# Designing an antibody Fv against ferredoxin

Target, a ferredoxin from Enterococcaceae: MKNCQIIPERCIACGICELVAPNIFEYDDEGIVRFVLEPNAQHQFIPTSEETAVLEAYRKCPVRAIVLDK

Starting Fv: VH: EVQLVQSGAEVKKPGESLKISCKGSGYDFAYYWIAWVRQMPGKGLEWMGMILAFADFTRYSPSFQGQVTISADKSITTAYLQWSSLKASDTAMYYCARPLGRWTHELAYWGQGTLVTVSS VL: DIVMTQTPLSSPVTLGQPASISCRSSQSLVRGSRKNLLSWLQQRPGQPPRLLIYKASNRASGVPDRFSGSGAGTDFTLKISRVEAEDVGVYYCMQEARYPNTFGGGTKVEIK

Backbone model:
């Protein structure tokens, strides 16, 4: 079971997170990353079906605004 | 003023390589996506793929994956579309385009187009 | 991939009369909490495309108010309230909800 954290303060509005994991991440009106289903949360458990996509978002975020538990 | 200026028309033979360019100015080039769009003669528009130069991150339409290479050079604010071996079916107009925003996908700014003609 | 279907293929119109172009998507055009992720583009003869409408109904900068967009879900419409000579060209819808982005087949507007 994976827990995902976002660090909105780091986000630069690059668009990668939403592109690679559109069921998990979106951007607010300021271009800051948030969770689609829980827009005010900083942590969410990732369903197994989305783990590959979220891992890509984590790995490709140029500012490390996505953090995954071990 | 945001501008996208593309390289000039090309006349090529099948099997030759080609690299065409799209130079952006008037904005912070590295932080905006650049998309490439093909228009074959008399046909509609086809989304080929895109690049974010800041992250060196590319995405291709499945129809174009492995057929072209999209790249960018931030130091001269230029995106590229490249073929290693042209086919006659690559004859088309090629556009680069940029969204309104950094995380949005509507194509608001367009280059003037580069006509590529591939014939024997 | 989301298939975008435009009708009509050709729309000959008398100057000063309205034109209406339809775009239907194979899936609802949503991404997270954002919806109606559809653009309309105009391509005049010999020119690159130009953005007219984004998010189904928002006019891009410099676009005259005779152009309006409407629709939701899978059905979208572009209207030109009074067609002018400069409006001749091909109009495309584009969805921006899912990778890869996809275009409609185009609608040619011409003066009869």
């Amino acid at each position: 079971m994976k827990n995902c954290q976002i660090i909105p303060e780091r986000c630069i509005a690059c668009g990668i997170c939403e592109l690679v994991a559109p069921n998990i991440f979106e951007y607010d009106d300021e271009g800051i990353v948030r969770f689609v289903l829980e827009p005010n949360a900083q942590h969410q458990f990732i369903p197994t079906s989305e783990e590959t996509a979220v891992l890509e978002a984590y790995r490709k975020c140029p500012v490390r605004a996505i953090v995954l538990d071990k | 003023e945001v501008q996208l200026v593309q390289s000039g028309a090309e006349v090529k033979k099948p099997g030759e390589s080609l690299k065409i360019s799209c130079k952006g100015s008037g904005y912070d080039f590295a932080y905006y996506w650049i998309a490439w769009v093909r228009q074959m003669p008399g046909k509609g528009l086809e989304w080929m793929g895109m690049i974010l130069a800041f992250a060196d991150f590319t995405r291709y339409s499945p129809s174009f994956q492995g057929q072209v290479t999209i790249s960018a050079d931030k130091s001269i604010t230029t995106a590229y579309l490249q073929w290693s071996s042209l086919k006659a079916s690559d004859t088309a107009m090629y556009y680069c385009a940029r969204p309104l925003g950094r995380w949005t996908h509507e194509l608001a700014y367009w280059g003037q187009g580069t006509l590529v003609t591939v014939s024997s | 991939d989301i298939v975008m279907t435009q009708t009509p293929l050709s729309s000959p119109v008398t100057l000063g009369q309205p034109a209406s172009i339809s775009c239907r998507s194979s899936q609802s055009l949503v991404r997270g909490s954002r919806k109606n992720l559809l653009s309309w583009l105009q391509q005049r003869p010999g020119q690159p495309p130009r953005l007219l409408i984004y998010k189904a109904s928002n006019r891009a900068s410099g676009v005259p108010d005779r152009f309006s967009g409407s629709g939701a879900g899978t059905d979208f419409t572009l209207k030109i309230s009074r067609v002018e000579a400069e409006d001749v060209g091909v109009y495309y819808c584009m969805q921006e909800a899912r990778y890869p982005n996809t275009f409609g087949g185009g609608t040619k507007v011409e003066i009869k």

The site centred on the target's Ile12–Gly15 loop and the adjoining helix, whose Ile16, Leu19 and Val20 offered a hydrophobic surface. Tyr27, Pro62 and the charged Glu18, Glu26, Glu56 and Lys60 also lay within it.

Binder residues are labelled heavy or light, and unlabelled residues belong to the target. Numbering is sequential along each chain. Each mutant was made from and compared with the template, the best design up to that point. All structures and binding effects were computed, not measured.

## 1. Heavy F54E and R59K

Heavy F54E with R59K gave a predicted loss, so the starting design remained the template. Heavy Phe54 had rested against Ile12 and Pro62, and heavy Arg59 had formed a salt bridge with Glu56. The mutant could not be placed reliably, leaving its contacts unknown, but a carboxylate probably suited those two nonpolar side chains poorly.

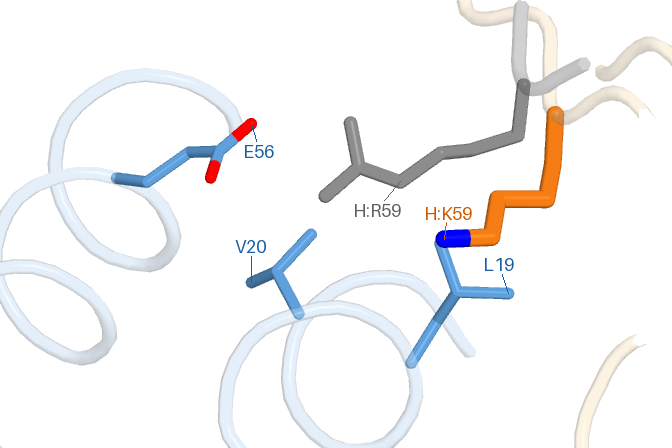
Heavy R59K with target Leu19, Val20 and Glu56, showing the old side chain in gray, the new in orange and target residues in blue. Throughout, dashed lines are the polar contacts of just the one model drawn; the text goes by what most predictions agree on, which may be fewer bonds.

## 2. Heavy M50L and R102T, light E96D

The mutant combining heavy M50L, heavy R102T and light E96D was predicted to bind more tightly and became the template. Heavy Leu50 kept methionine's contact with Leu19, while heavy Thr102 hydrogen-bonded to the backbone of Ala13, where arginine had used that of Ile12. Light position 96 had no stable contact in either form. Elsewhere, light Arg31 gained a hydrogen bond to the Pro22 backbone, and heavy Tyr31 lost its packing against Ile12. No single change could be credited.

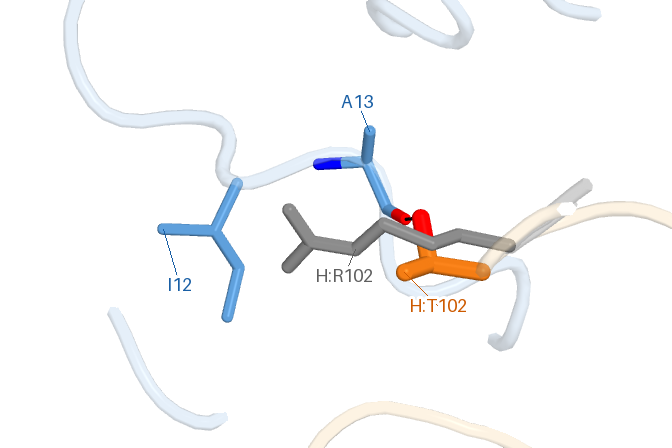
Heavy R102T with target Ile12 and Ala13.

## 3. Heavy G101L, light Y99V

Heavy G101L and light Y99V brought a predicted gain, and both were carried forward. Light Tyr99 had no lasting contact in this template, whereas the smaller valine sat against Leu19. Light Arg98 also reached Pro22. A closer fit of this light-chain loop may explain the gain, though heavy Leu101 could have helped without holding the target itself.

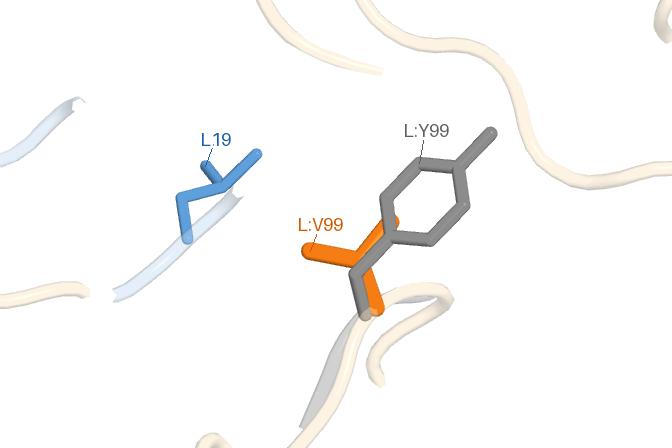
Light Y99V with target Leu19.

## 4. Heavy W103G

Heavy W103G caused a large predicted loss and was dropped. The indole had lain against Ala13, Tyr27, Glu30 and Gly31, while glycine only grazed Ala13, Cys14 and Gly15. A backbone hydrogen bond to Glu26 also shifted from light Ser33 to light Gly32. Removing the broad ring surface was the likely cause.

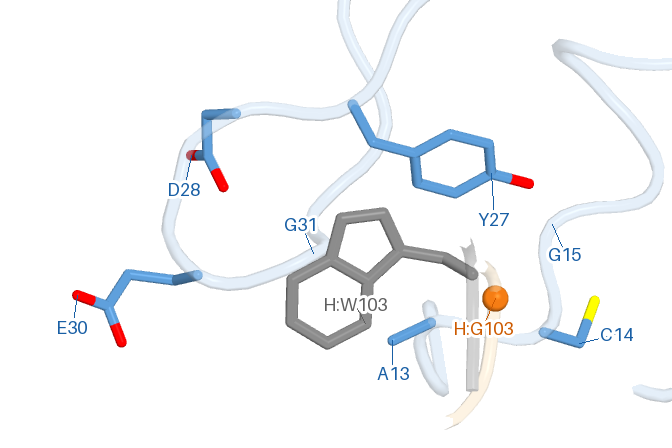
Heavy W103G with target Ala13, Tyr27, Glu30 and Gly31.

## 5. Heavy A55G and F57R

With heavy A55G and F57R, the Fv was a far poorer predicted binder, and the template stood. Heavy Ala55 had only brushed Ile16, but heavy Phe57 had covered Ile16, Leu19, Val20 and Lys60. No dependable model of the complex emerged. Arginine plausibly fitted badly on a hydrophobic patch beside a lysine.

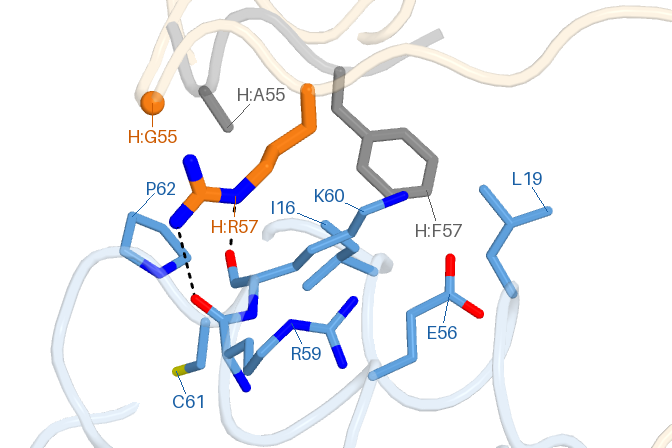
Heavy F57R and A55G with target Ile16, Leu19, Glu56, Lys60 and Pro62.

## 6. Heavy F57I and R59E

Heavy F57I plus R59E was predicted to bind much more weakly and was set aside. Isoleucine retained Ile16 and Lys60 but missed Leu19 and Val20, which the ring had reached. Heavy Glu59 touched Leu19, yet replaced the salt bridge to Glu56 with two nearby negative charges. Packing on Cys14 and Glu18 also thinned. Both repulsion and reduced coverage probably contributed.

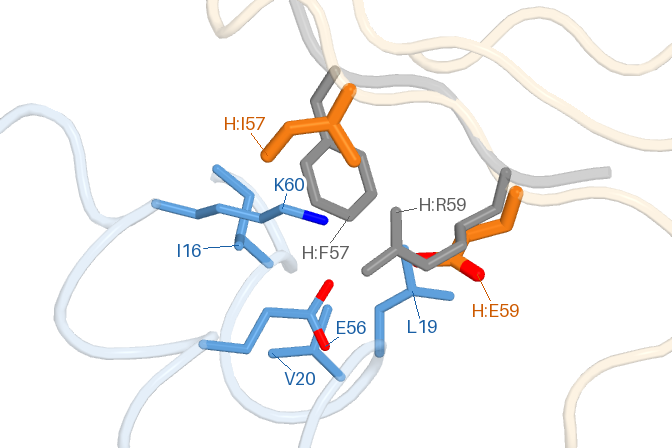
Heavy F57I and R59E with target Ile16, Leu19, Val20, Glu56 and Lys60.

## 7. Light R31W and G32R

Light R31W and G32R left predicted binding about the same and were not kept. Light Arg31 had touched Pro22 and formed a salt bridge with Glu18, whereas tryptophan lay against Asn23 and Val36. Light Arg32 reached target Val36 and Leu37, and light Ser33 lost its backbone hydrogen bond to Glu26. New packing may have offset the lost polar contacts.

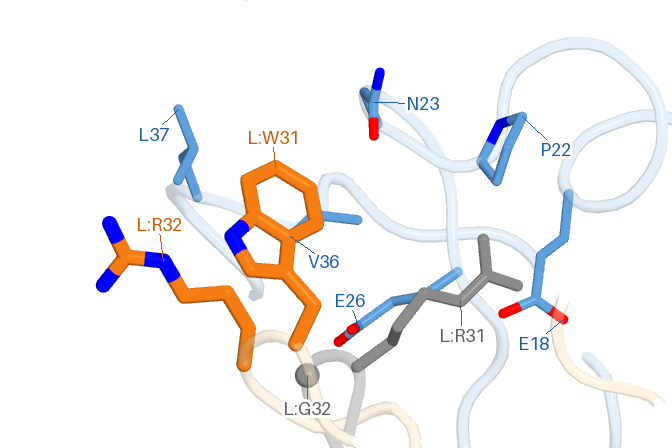
Light R31W and G32R with target Glu18, Pro22, Asn23, Glu26, Val36 and Leu37.

## 8. Heavy L50F, light R98Q

Pairing heavy L50F with light R98Q made little predicted difference, so the template stayed. Phenylalanine met Leu19 as leucine had. Glutamine gave up arginine's contact with Pro22 and hydrogen bond to Asn23, and the light Arg31 salt bridge was among further losses, while heavy Tyr31 regained Ile12. These light-chain contacts appeared dispensable or readily compensated.

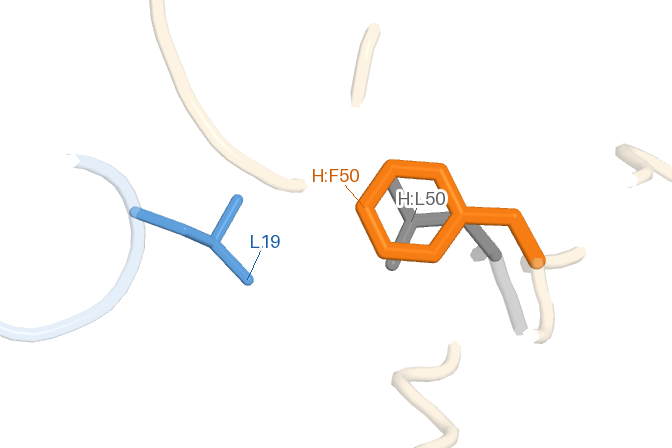
Heavy L50F with target Leu19.

## 9. Heavy Y31S

Heavy Y31S was predicted to be roughly neutral and was not adopted. Tyrosine had only skimmed Ile12, and serine made no persistent contact, suggesting that the ring had contributed little.

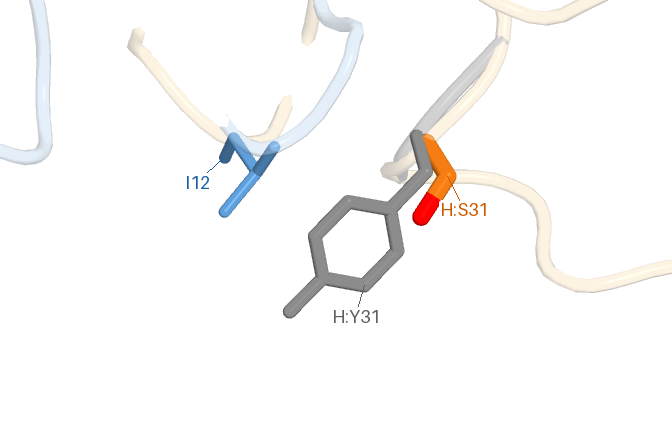
Heavy Y31S with target Ile12.

## 10. Heavy W33G and A55F

Heavy W33G and A55F produced a large predicted loss and were discarded. Glycine lost tryptophan's hydrogen bond to the Cys14 backbone and its packing against Gly15, Ile16 and Leu19. Heavy Phe55 spread over Ile12, Cys14, Ile16 and Pro62, but heavy Phe54 lost Ile12 and Pro62, and heavy Leu52 lost Cys14. The new ring thus seemed mostly to displace its neighbours. Added contacts from heavy Arg59 and His105 did not make up the difference.

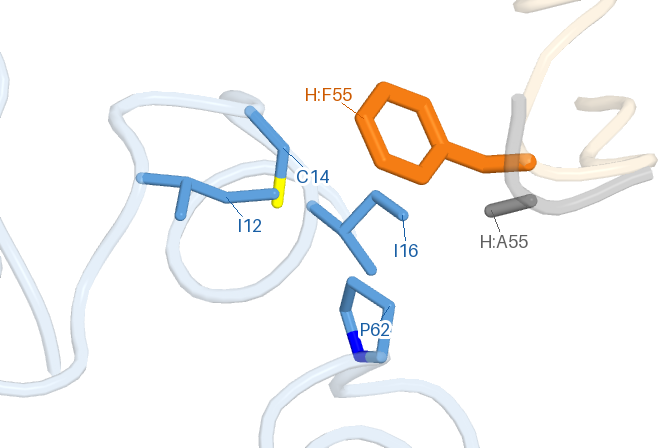
Heavy A55F with target Ile12, Cys14, Ile16 and Pro62.

## 11. Heavy D56S and W103R, light N36Y

Heavy D56S, heavy W103R and light N36Y yielded a much poorer predicted binder, leaving the template unchanged. Heavy Arg103 kept Tyr27 and Gly31 and hydrogen-bonded to the Asp29 backbone, but lost Ala13 and Glu30. The other two positions had no stable contacts before or after. Together with mutant 4, this suggested a need for the indole's wide, flat face.

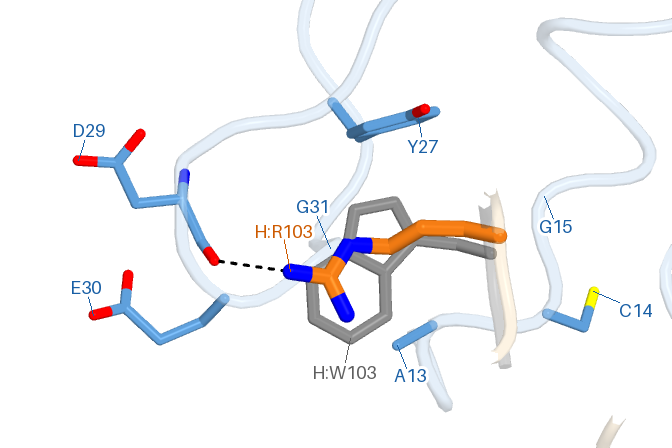
Heavy W103R with target Ala13, Tyr27, Asp29, Glu30 and Gly31.

## 12. Heavy F57D and R59S, light V99I

The Fv carrying heavy F57D, heavy R59S and light V99I was predicted to bind far more weakly and was not retained. Heavy Asp57 formed a salt bridge with Lys60 but lost Leu19 and Val20, and heavy Ser59 gave up the bridge to Glu56. Light Ile99 still met Leu19, although heavy Leu50 no longer did. The new ion pair apparently could not repay these losses.

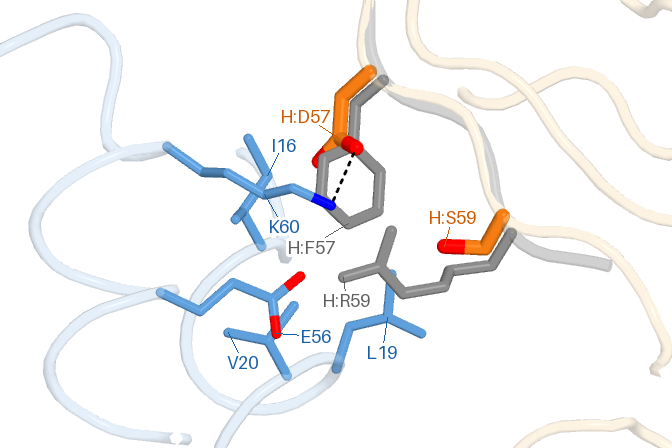
Heavy F57D and R59S with target Ile16, Leu19, Val20, Glu56 and Lys60.

## 13. Heavy L52V and R59H

Heavy L52V with R59H led to a predicted loss, and the template was kept. The shorter valine held Ile16 but not Cys14, and histidine did not replace the salt bridge to Glu56. Heavy Phe54 and Ala55 gained packing, but heavy Trp33 lost its Cys14 hydrogen bond and Ile16 contact, so part of the cost may have been indirect.

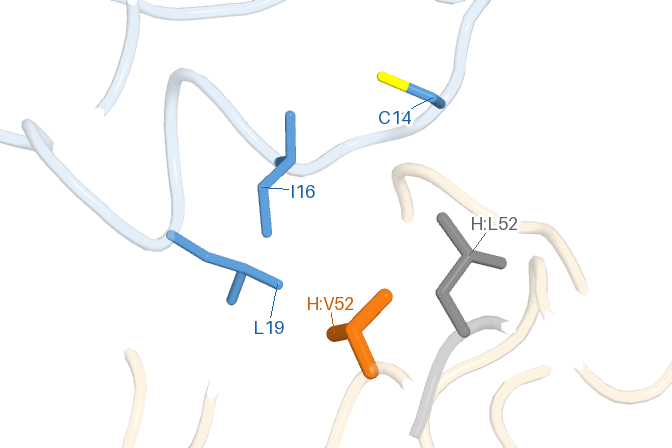
Heavy L52V with target Cys14, Ile16 and Leu19.

## 14. Light L37P

Light L37P gave a better predicted binder, which became the template. Neither side chain held the target, and heavy Leu52 lost its contact with Cys14, so the contacts did not explain the gain. Proline restricts the backbone and may have steadied CDR-L1.

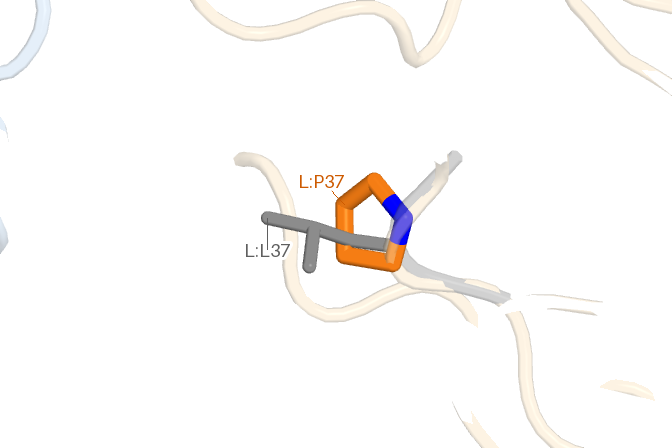
Light L37P, with no target residue near enough to draw.

## 15. Heavy W33R, light R98S

Heavy W33R and light R98S resulted in a predicted loss and were left out. Heavy Arg33 preserved the Cys14 hydrogen bond and Leu19 contact but lost Ile16. Light Ser98 let go of Pro22 and Asn23, and light Arg31 lost Glu18, which heavy His105 now bonded to. Since mutant 8 tolerated similar light-chain losses, the missing indole was the likelier cause.

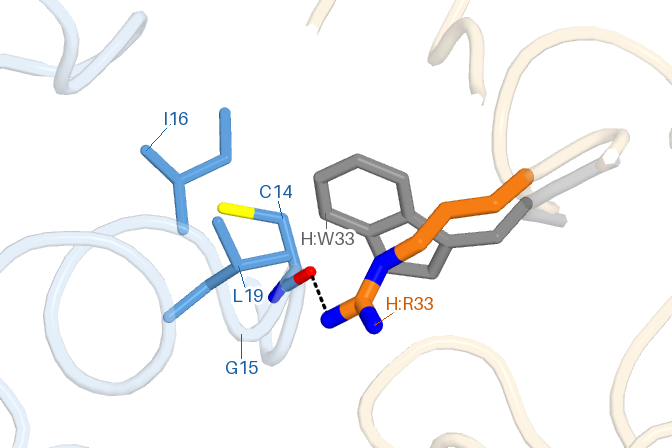
Heavy W33R with target Cys14, Gly15, Ile16 and Leu19.

## The final design

Mutant 14 was the best overall and a far better predicted binder than the start. It carried heavy M50L, G101L and R102T, and light L37P, E96D and Y99V, and its interface was modelled with confidence.

Final Fv: VH: EVQLVQSGAEVKKPGESLKISCKGSGYDFAYYWIAWVRQMPGKGLEWMGLILAFADFTRYSPSFQGQVTISADKSITTAYLQWSSLKASDTAMYYCARPLLTWTHELAYWGQGTLVTVSS VL: DIVMTQTPLSSPVTLGQPASISCRSSQSLVRGSRKNPLSWLQQRPGQPPRLLIYKASNRASGVPDRFSGSGAGTDFTLKISRVEAEDVGVYYCMQDARVPNTFGGGTKVEIK

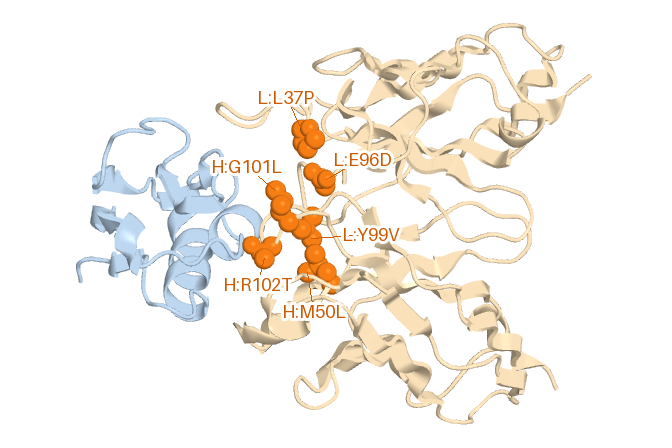
The final complex, with the target in pale blue, the binder in pale orange and side chains that differ from the start as orange spheres.

## What this target wants

The predictions favored aromatic side chains at the core: heavy Trp103 against Ala13 and Tyr27, heavy Trp33 on Cys14, Ile16 and Leu19, and heavy Phe57 over the hydrophobic helix. They also favored heavy Phe54 near Pro62 and heavy Arg59 opposite Glu56. Of these, only heavy Trp103 was tested alone.

Around that core, the favored designs placed nonpolar heavy Leu50 and light Val99 on Leu19, bonded heavy Thr102 to the target backbone, and had proline at light 37. Heavy 31 and light 31, 32 and 98 were more permissive. The predictions argued against shrinking or charging the core aromatics, crowding them with a bulky neighbour, or putting an acid beside Glu56.